An aspartate on a helix of the target, a bacterial tautomerase cis-CaaD-like domain-containing protein, meets three consecutive heavy-chain residues of the antibody Fv considered here. Every structure below is a computed model, and every statement about binding is a prediction drawn from it, not a measurement.

Target: MIEFLCTVQEGCIPENMREELESAIEKTSISILGSAKGPFSISWTEIPRDFGFRGGKPTTTSHVRGQIPDGCDSETRERLMKEIGARWYDITGQTEDELIVAARDEGWKGNTITSS

Starting design: VH: EVQLLESGGGLVQPGGSLRLSCAASGFTFSSFVMSWVRQAPGKGLEWVSSIYTADDSTYYADSVKGRFTISRDNSKNTLYLQMNSLRAEDTAVYYCARDNRGIGQDPTRDPVWGQGTTVTVSS VL: QAVLTQPASLSASPGASASLTCTLRSGISVGDYQIYWYQQKPGSPPQYLLRYNSDSYKQQGSGVPSRFSGSKDASANAGILLISGLQSEDEADYYCMIDHNYESVFGGGTKLTVL

Modelled complex:
């Protein structure tokens, strides 16, 4: 199972960009993780503009949080996150100051470092 | 200052080839979507092709698919358009453009156009 | 069946306002797209004016006067460029554009004459 949750500011990301972002994240995930990793899904959550602040100022920061199958090494995970960020930038123009990308294993329990 | 300078235009016969170049300066070239847009004499703007940053994926207008190839060399800050099997309908001024699809508020990332280079396809 | 349709020409008097429309074809909605506007004067390349998604998410080009503004008319399925306080230097061709599926689409352009 490959799942992504995208949290964005209300009205920030037009609907046609969301369709393109979903396609780009799915394509990138299949390319890097392989098609055999199971079904793919993306969901969206919006927050009001006044709920997001960065350094005491309103922000347009988007959060892309992925959950991916166990067994992904850290180099592959880093590559996945970097490529998603690059595709997100290509579509939205949001730079690293406006975008946070994370990817976690399904079995991640915090503070556990037992795989290589 | 952001600058885009196109070159490589000229007169060519139908069926011929040309390679356009666009020298970029004043910005981080590899971090931007780059595009070619053309304008036939007395006509409007027509998007021709774009190349993206993540994997250098390329997209083309139907009118040029299979005949034109966009590419970039990030080490030389140069955008290219290889045009093959040219037709009279390809006669236009070709503009290099720094694209910005974004919703970002940073004016230093605004779209910028070059001055254009003229391609004439005539026998 | 053009994706974006603009009137070919528009005339207005100095000091008046001009409302330039960019109508999307049926099957796509203006609410789903950011609308870009470009100005082109004779013999010159196009210049970026502004882009508009919503009143909360819009951007004015650097050095573009505030009398240029964008909006959307959902009932007409159209993007709108409003130019208030028209000046003679506003006489130009105006193009709208949207990005769709990694491709860019321009309208046919409107020639604005200031009489």
């Amino acid at each position: 199972m490959i799942e992504f949750l995208c949290t964005v500011q209300e009205g920030c990301i037009p609907e046609n960009m969301r369709e393109e972002l979903e396609s780009a994240i799915e394509k990138t995930s299949i390319s890097i993780l392989g098609s055999a990793k199971g079904p793919f899904s993306i969901s969206w959550t919006e927050i009001p503009r006044d709920f997001g602040f960065r350094g005491g100022k309103p922000t347009t920061t988007s959060h892309v949080r992925g959950q991916i199958p166990d067994g992904c090494d850290s180099e592959t995970r880093e590559r996945l996150m970097k490529e998603i960020g690059a595709r997100w930038y290509d579509i939205t123009g949001q730079t690293e100051d406006e975008l946070i990308v994370a990817a976690r294993d399904e079995g991640w329990k915090g503070n556990t470092i037992t795989s290589s | 200052e952001v600058q885009l300078l196109e070159s490589g235009g000229g007169l060519v016969q139908p069926g011929g080839s040309l390679r356009l170049s666009c020298a970029a300066s004043g910005f981080t070239f590899s971090s931007f979507v780059m595009s070619w847009v053309r304008q036939a004499p007395g006509k409007g703007l027509e998007w021709v092709s774009s190349i993206y940053t993540a994997d250098d994926s390329t997209y083309y207008a139907d009118s040029v698919k299979g005949r034109f190839t966009i590419s970039r060399d990030n080490s030389k800050n140069t955008l290219y358009l290889q045009m093959n099997s040219l037709r009279a309908e390809d006669t236009a001024v070709y503009y290099c453009a720094r694209d910005n699809r974004g919703i970002g508020q940073d004016p230093t990332r605004d779209p910028v156009w070059g001055q254009g280079t003229t391609v004439t396809v005539s026998s | 069946q053009a994706v974006l349709t603009q009137p070919a020409s528009l005339s207005a008097s100095p000091g008046a306002s001009a409302s330039l429309t960019c109508t999307l074809r049926s099957g796509i909605s203006v609410g789903d797209y950011q609308i870009y506007w470009y100005q082109q004067k004779p013999g010159s390349p196009p210049q970026y004016l502004l882009r508009y998604n919503s009143d909360s998410y819009k951007q004015q080009g650097s050095g573009v006067p505030s009398r240029f503004s964008g909006s959307k008319d959902a009932s007409a399925n159209a993007g709108i460029l409003l130019i208030s306080g028209l000046q003679s230097e506003d006489e130009a061709d105006y193009y709208c554009m949207i990005d769709h599926n990694y491709e860019s689409v321009f309208g046919g352009g409107t020639k604005l004459t200031v009489l």

Numbering runs sequentially along each chain, without an antibody scheme, and binder residues are marked heavy or light. Each design is compared with the working design, the best so far, which begins as the starting design.

Heavy I103 in CDR-H3 rests against target C12 and M17 and shares a backbone hydrogen bond with T92. Does heavy I103Y leave binding better or worse?

Prediction: Worse. The model finds no reliable placement, so the new contacts are unknown. Tyrosine may be too bulky for a spot that accommodates isoleucine.

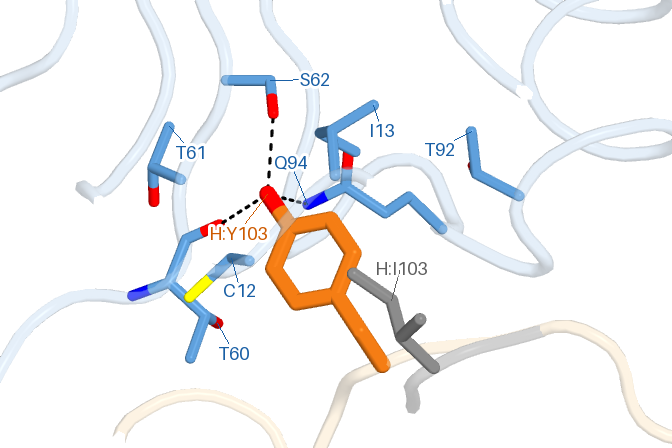
Heavy I103Y near target C12, T60 and T92, with the old side chain gray, the new one orange and target residues blue. In every panel, a dashed line is a polar contact in that particular model; a bond that most other predictions lack is treated as absent in the text.

Heavy Y52 in CDR-H2 lies against that aspartate, target D90, while heavy R109 in CDR-H3 hydrogen-bonds to target Y89 and touches T95. Would heavy Y52V + R109Q help or hurt?

Prediction: Hurt. The bound arrangement is uncertain. Both side chains shrink and may lose their reach, but neither mutation can be blamed alone.

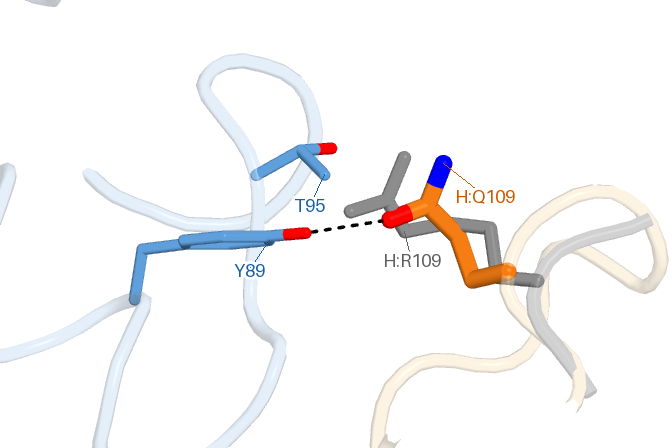
Heavy R109Q beside target Y89 and T95.

Light S54 in CDR-L2 grazes target G11. Light Y102 in CDR-L3 contacts target I91 and hydrogen-bonds through its backbone to E20. Would light S54K + Y102F be expected to raise or lower binding?

Prediction: Raise it greatly, and both mutations enter the working design. Light K54 settles against target G11, while light F102 keeps the earlier contacts and adds packing with target E20 and S23. Closer packing may explain the gain, though the two contributions are not separated.

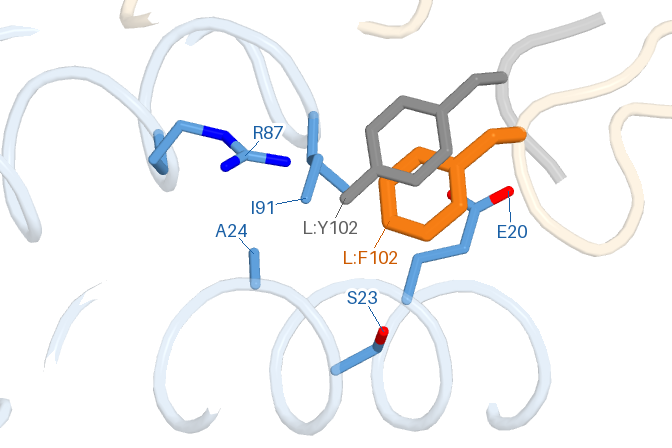
Light Y102F among target E20, S23 and I91.

Heavy S57 in CDR-H2 scarcely reaches target K27 and R87, and light Q34 in CDR-L1 brushes target P14 and N16. Imagine the working design with heavy S57E + light Q34Y. How would its affinity compare?

Prediction: Higher, and both are kept. Heavy E57 forms salt bridges with target K27 and R87. Light Y34 hydrogen-bonds to the backbone of target C12 and lies against P14 and M17. An acid facing two bases and a ring covering nonpolar residues could each contribute.

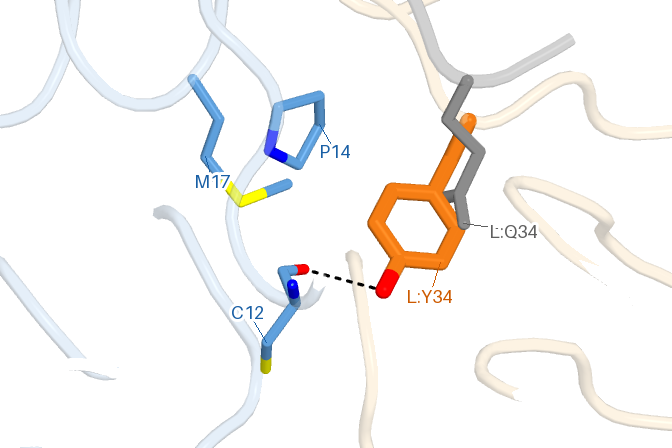
Light Q34Y with target C12, P14 and M17.

Heavy D55 in CDR-H2 sits near the like charge of target E83, and light N101 in CDR-L3 hydrogen-bonds through its backbone to target E20. What is the verdict on heavy D55N + light N101F?

Prediction: Detrimental. Heavy N55 only skims target E83 and R87. Light F101 rests on target E20, but both it and light F102 lose their backbone bonds to that residue. These losses may outweigh any relief from charge repulsion.

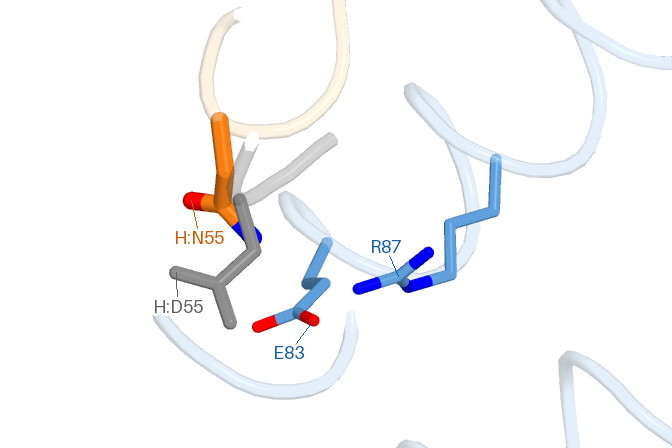
Heavy D55N next to target E83 and R87.

Heavy N100 in CDR-H3 has marginal contact with target G93, as does light G31 in CDR-L1 with target P14. With heavy N100F + light G31A, would the binder hold on more firmly?

Prediction: No, less firmly. Heavy F100 adds no packing, and light A31 has no lasting contact. Neighbouring heavy R101 loses its salt bridge to target E20 while gaining other contacts, which suggests an unfavorable shift of the loop.

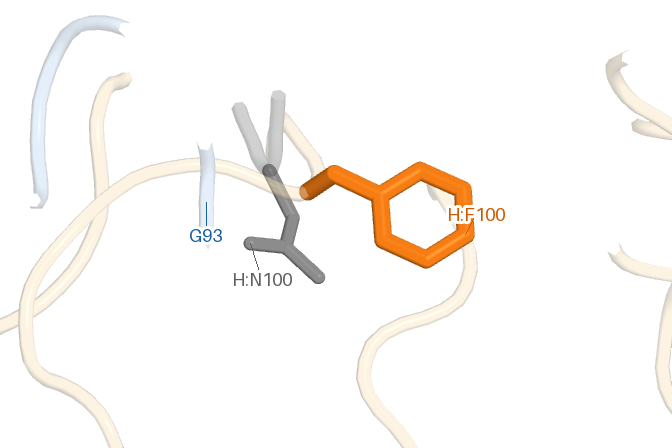
Heavy N100F near target G93.

Heavy Y52 leans on target D90, and heavy G102 in CDR-H3 lightly touches target M17 and T92. Does heavy Y52L + G102T leave binding better or worse?

Prediction: Far worse. Heavy L52 still meets target D90, but heavy T53 stops packing there, and heavy T102 only grazes target T92 and G93. The loop may need glycine's flexibility, or the aromatic ring may be missed, since both designs replacing heavy Y52 fall behind.

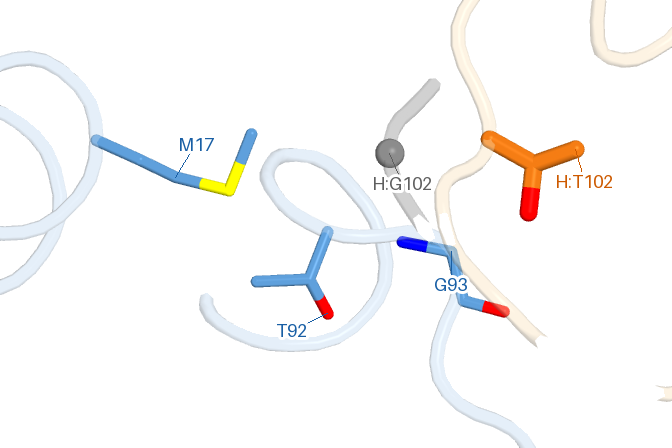
Heavy G102T alongside target M17, T92 and G93.

Light K54 contacts target G11, while light F102 packs against target E20, S23 and I91. Would light K54T + F102Y help or hurt?

Prediction: Neither, really, so the working design stands. Light T54 hardly reaches target G11, and light Y102 retains only target I91. The contacts do not explain the tie, which cautions against crediting the earlier gain to phenylalanine alone.

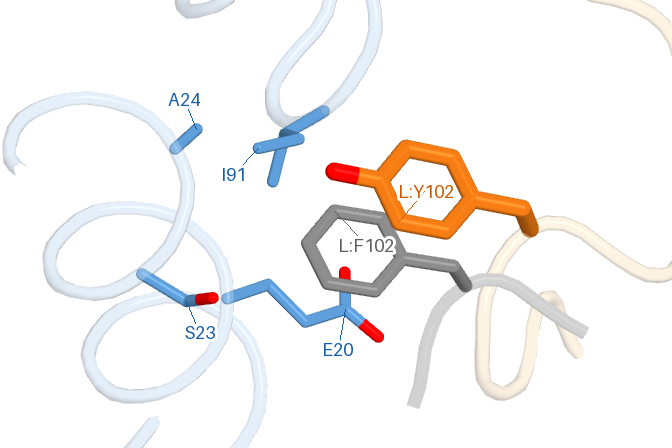
Light F102Y with target E20, S23, A24 and I91.

Light Y33 in CDR-L1 lies against target N16, and light K54 against target G11. Relative to the working design, would light Y33H + K54T raise or lower binding?

Prediction: Raise it, most likely, and both are carried forward. Light H33 still meets target N16, while light T54 makes little contact. Since light K54T also appears in the preceding tie, histidine may be the helpful change, but the contacts show no clear reason.

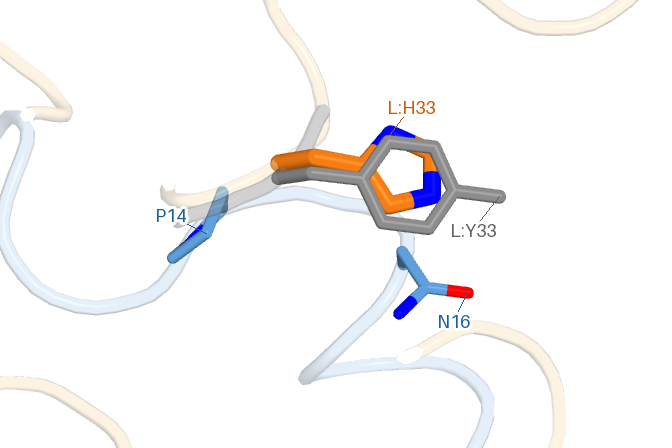
Light Y33H beside target P14 and N16.

Heavy R101 in CDR-H3 forms a salt bridge with target E20, touches I91 and hydrogen-bonds to its backbone. Light F102 meets both residues and target S23. Imagine a design differing only by heavy R101H + light F102L. How would its affinity compare?

Prediction: Much lower. Heavy H101 merely brushes target T92 and G93, and light L102 keeps only target E20. Histidine, shorter and mostly neutral, probably cannot replace the salt bridge, and both positions let go of target I91.

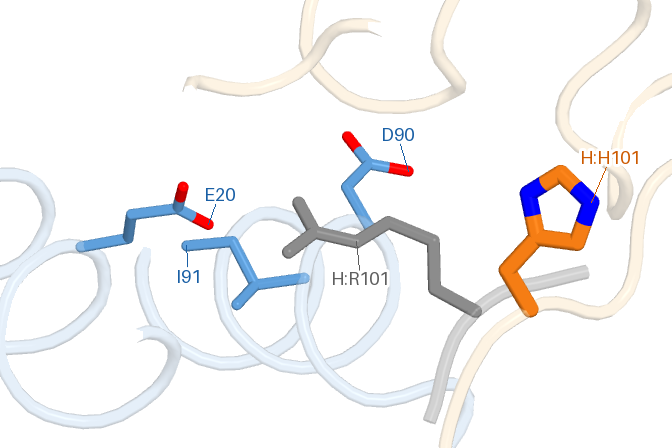
Heavy R101H near target E20, D90 and I91.

Heavy Q105 in CDR-H3 has no consistent contact with the target. What is the verdict on heavy Q105R?

Prediction: Beneficial, and it joins the working design. Heavy R105 forms salt bridges with D97 and E98 in a target loop. This lone mutation earns the credit, probably because its long, positive side chain reaches an acidic patch that glutamine leaves unused.

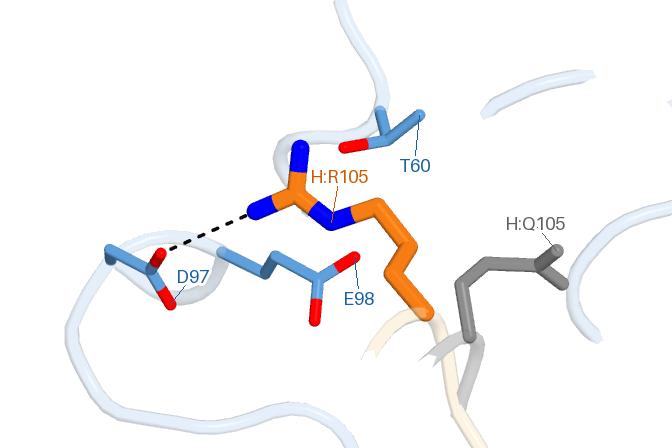
Heavy Q105R with target T60, D97 and E98.

Heavy R101 engages target E20 and I91 and now also shares a backbone hydrogen bond with G93. Light D99 in CDR-L3 bonds through its backbone to target N16. Would heavy R101N + light D99P give a firmer hold?

Prediction: No, a looser one. The bonds to target G93 and N16 survive, but heavy N101 loses target E20 and I91, and heavy R105 loses its bridge to target E98. The missing arginine is a plausible cause, though proline may contribute.

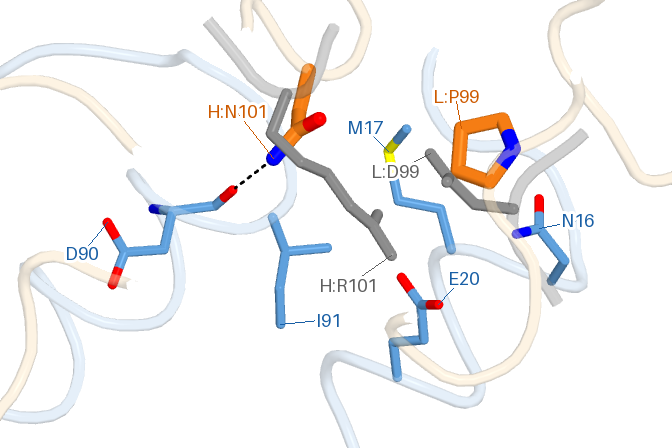
Heavy R101N + light D99P among target N16, E20 and I91.

Heavy R105 pairs with target D97 and E98. Light N53 in CDR-L2 hydrogen-bonds to the backbone of target G11 and touches P14. Does heavy R105L + light N53L leave binding better or worse?

Prediction: Far worse. Heavy L105 just skims target T60, and light L53 keeps only target P14. Leucine's side chain offers neither charge nor hydrogen bonds, so lost polar contacts likely account for the drop.

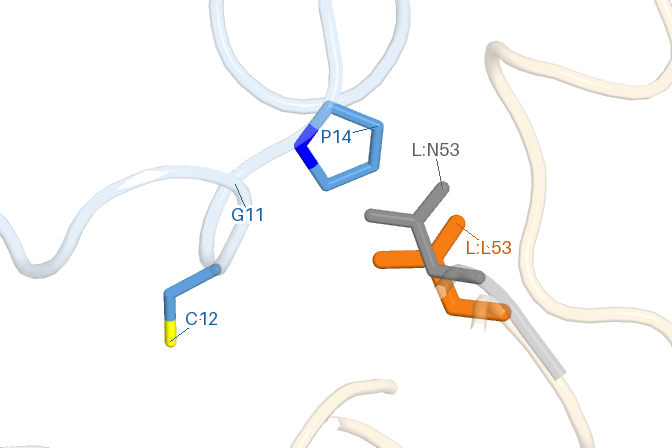
Light N53L next to target G11, C12 and P14.

Heavy R101 spans target E20, I91 and G93. Would heavy R101V alone help or hurt?

Prediction: Hurt badly. Heavy V101 nestles against target D90, T92 and G93, but the salt bridge and hydrogen bonds disappear. With the position isolated, it appears that nonpolar packing cannot stand in for arginine's reach and charge.

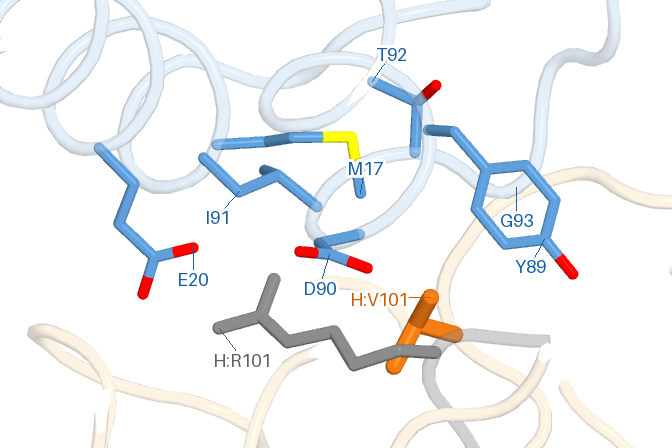
Heavy R101V with target E20, D90, I91, T92 and G93.

Heavy A54 in CDR-H2 fits against target A86 and R87 and bonds through its backbone to D90. Light Y36 in CDR-L1 grazes target M17. Would heavy A54G + light Y36D be expected to raise or lower binding?

Prediction: Lower it sharply. Neither new residue stays in contact with the target, and heavy R101 loses its hydrogen bond to target I91. Glycine removes a methyl group and may loosen CDR-H2, while aspartate may disturb packing within the antibody.

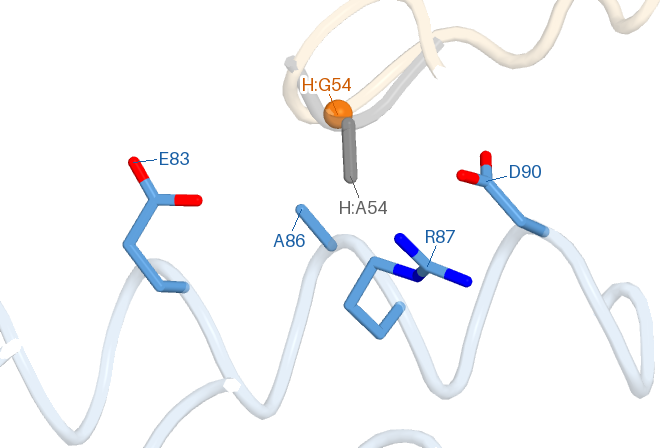
Heavy A54G beside target E83, A86, R87 and D90.

The best design overall carries heavy S57E + Q105R and light Y33H + Q34Y + S54T + Y102F. It is predicted to bind far better than the start, and its interface is modelled with confidence.

Final design: VH: EVQLLESGGGLVQPGGSLRLSCAASGFTFSSFVMSWVRQAPGKGLEWVSSIYTADDETYYADSVKGRFTISRDNSKNTLYLQMNSLRAEDTAVYYCARDNRGIGRDPTRDPVWGQGTTVTVSS VL: QAVLTQPASLSASPGASASLTCTLRSGISVGDHYIYWYQQKPGSPPQYLLRYNTDSYKQQGSGVPSRFSGSKDASANAGILLISGLQSEDEADYYCMIDHNFESVFGGGTKLTVL

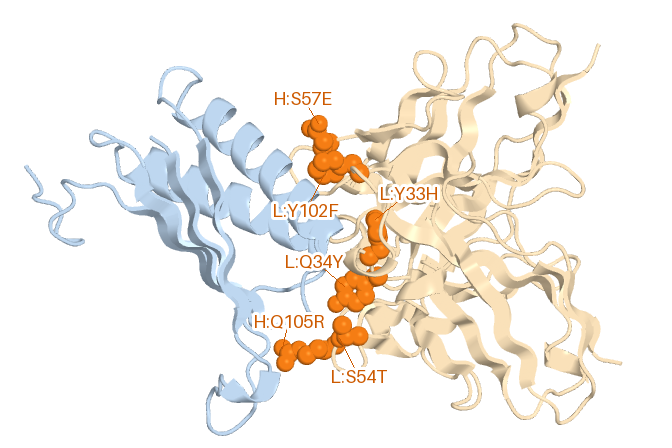
The whole final complex, with the target pale blue, the binder pale orange and side chains that differ from the start as orange spheres.

The predictions favor long side chains that complement the target's charges. The clearest cases are heavy R101 facing target E20 and heavy R105 facing target D97 and E98, each tested alone. Heavy E57, facing target K27 and R87, fits the same pattern.

Around these, the favored designs keep heavy Y52, T53 and A54 against target D90, and place light Y34 over target P14 and M17, light H33 by target N16, an aromatic ring at light 102 by target I91, and polar light N53 at the backbone of target G11. Where tested, these positions change only in pairs, so their individual roles are less certain. The predictions argue against shortening or neutralizing the two arginines, trading polar contacts for nonpolar ones, and crowding CDR-H3 with larger residues at heavy 103 and possibly heavy 100 and 102.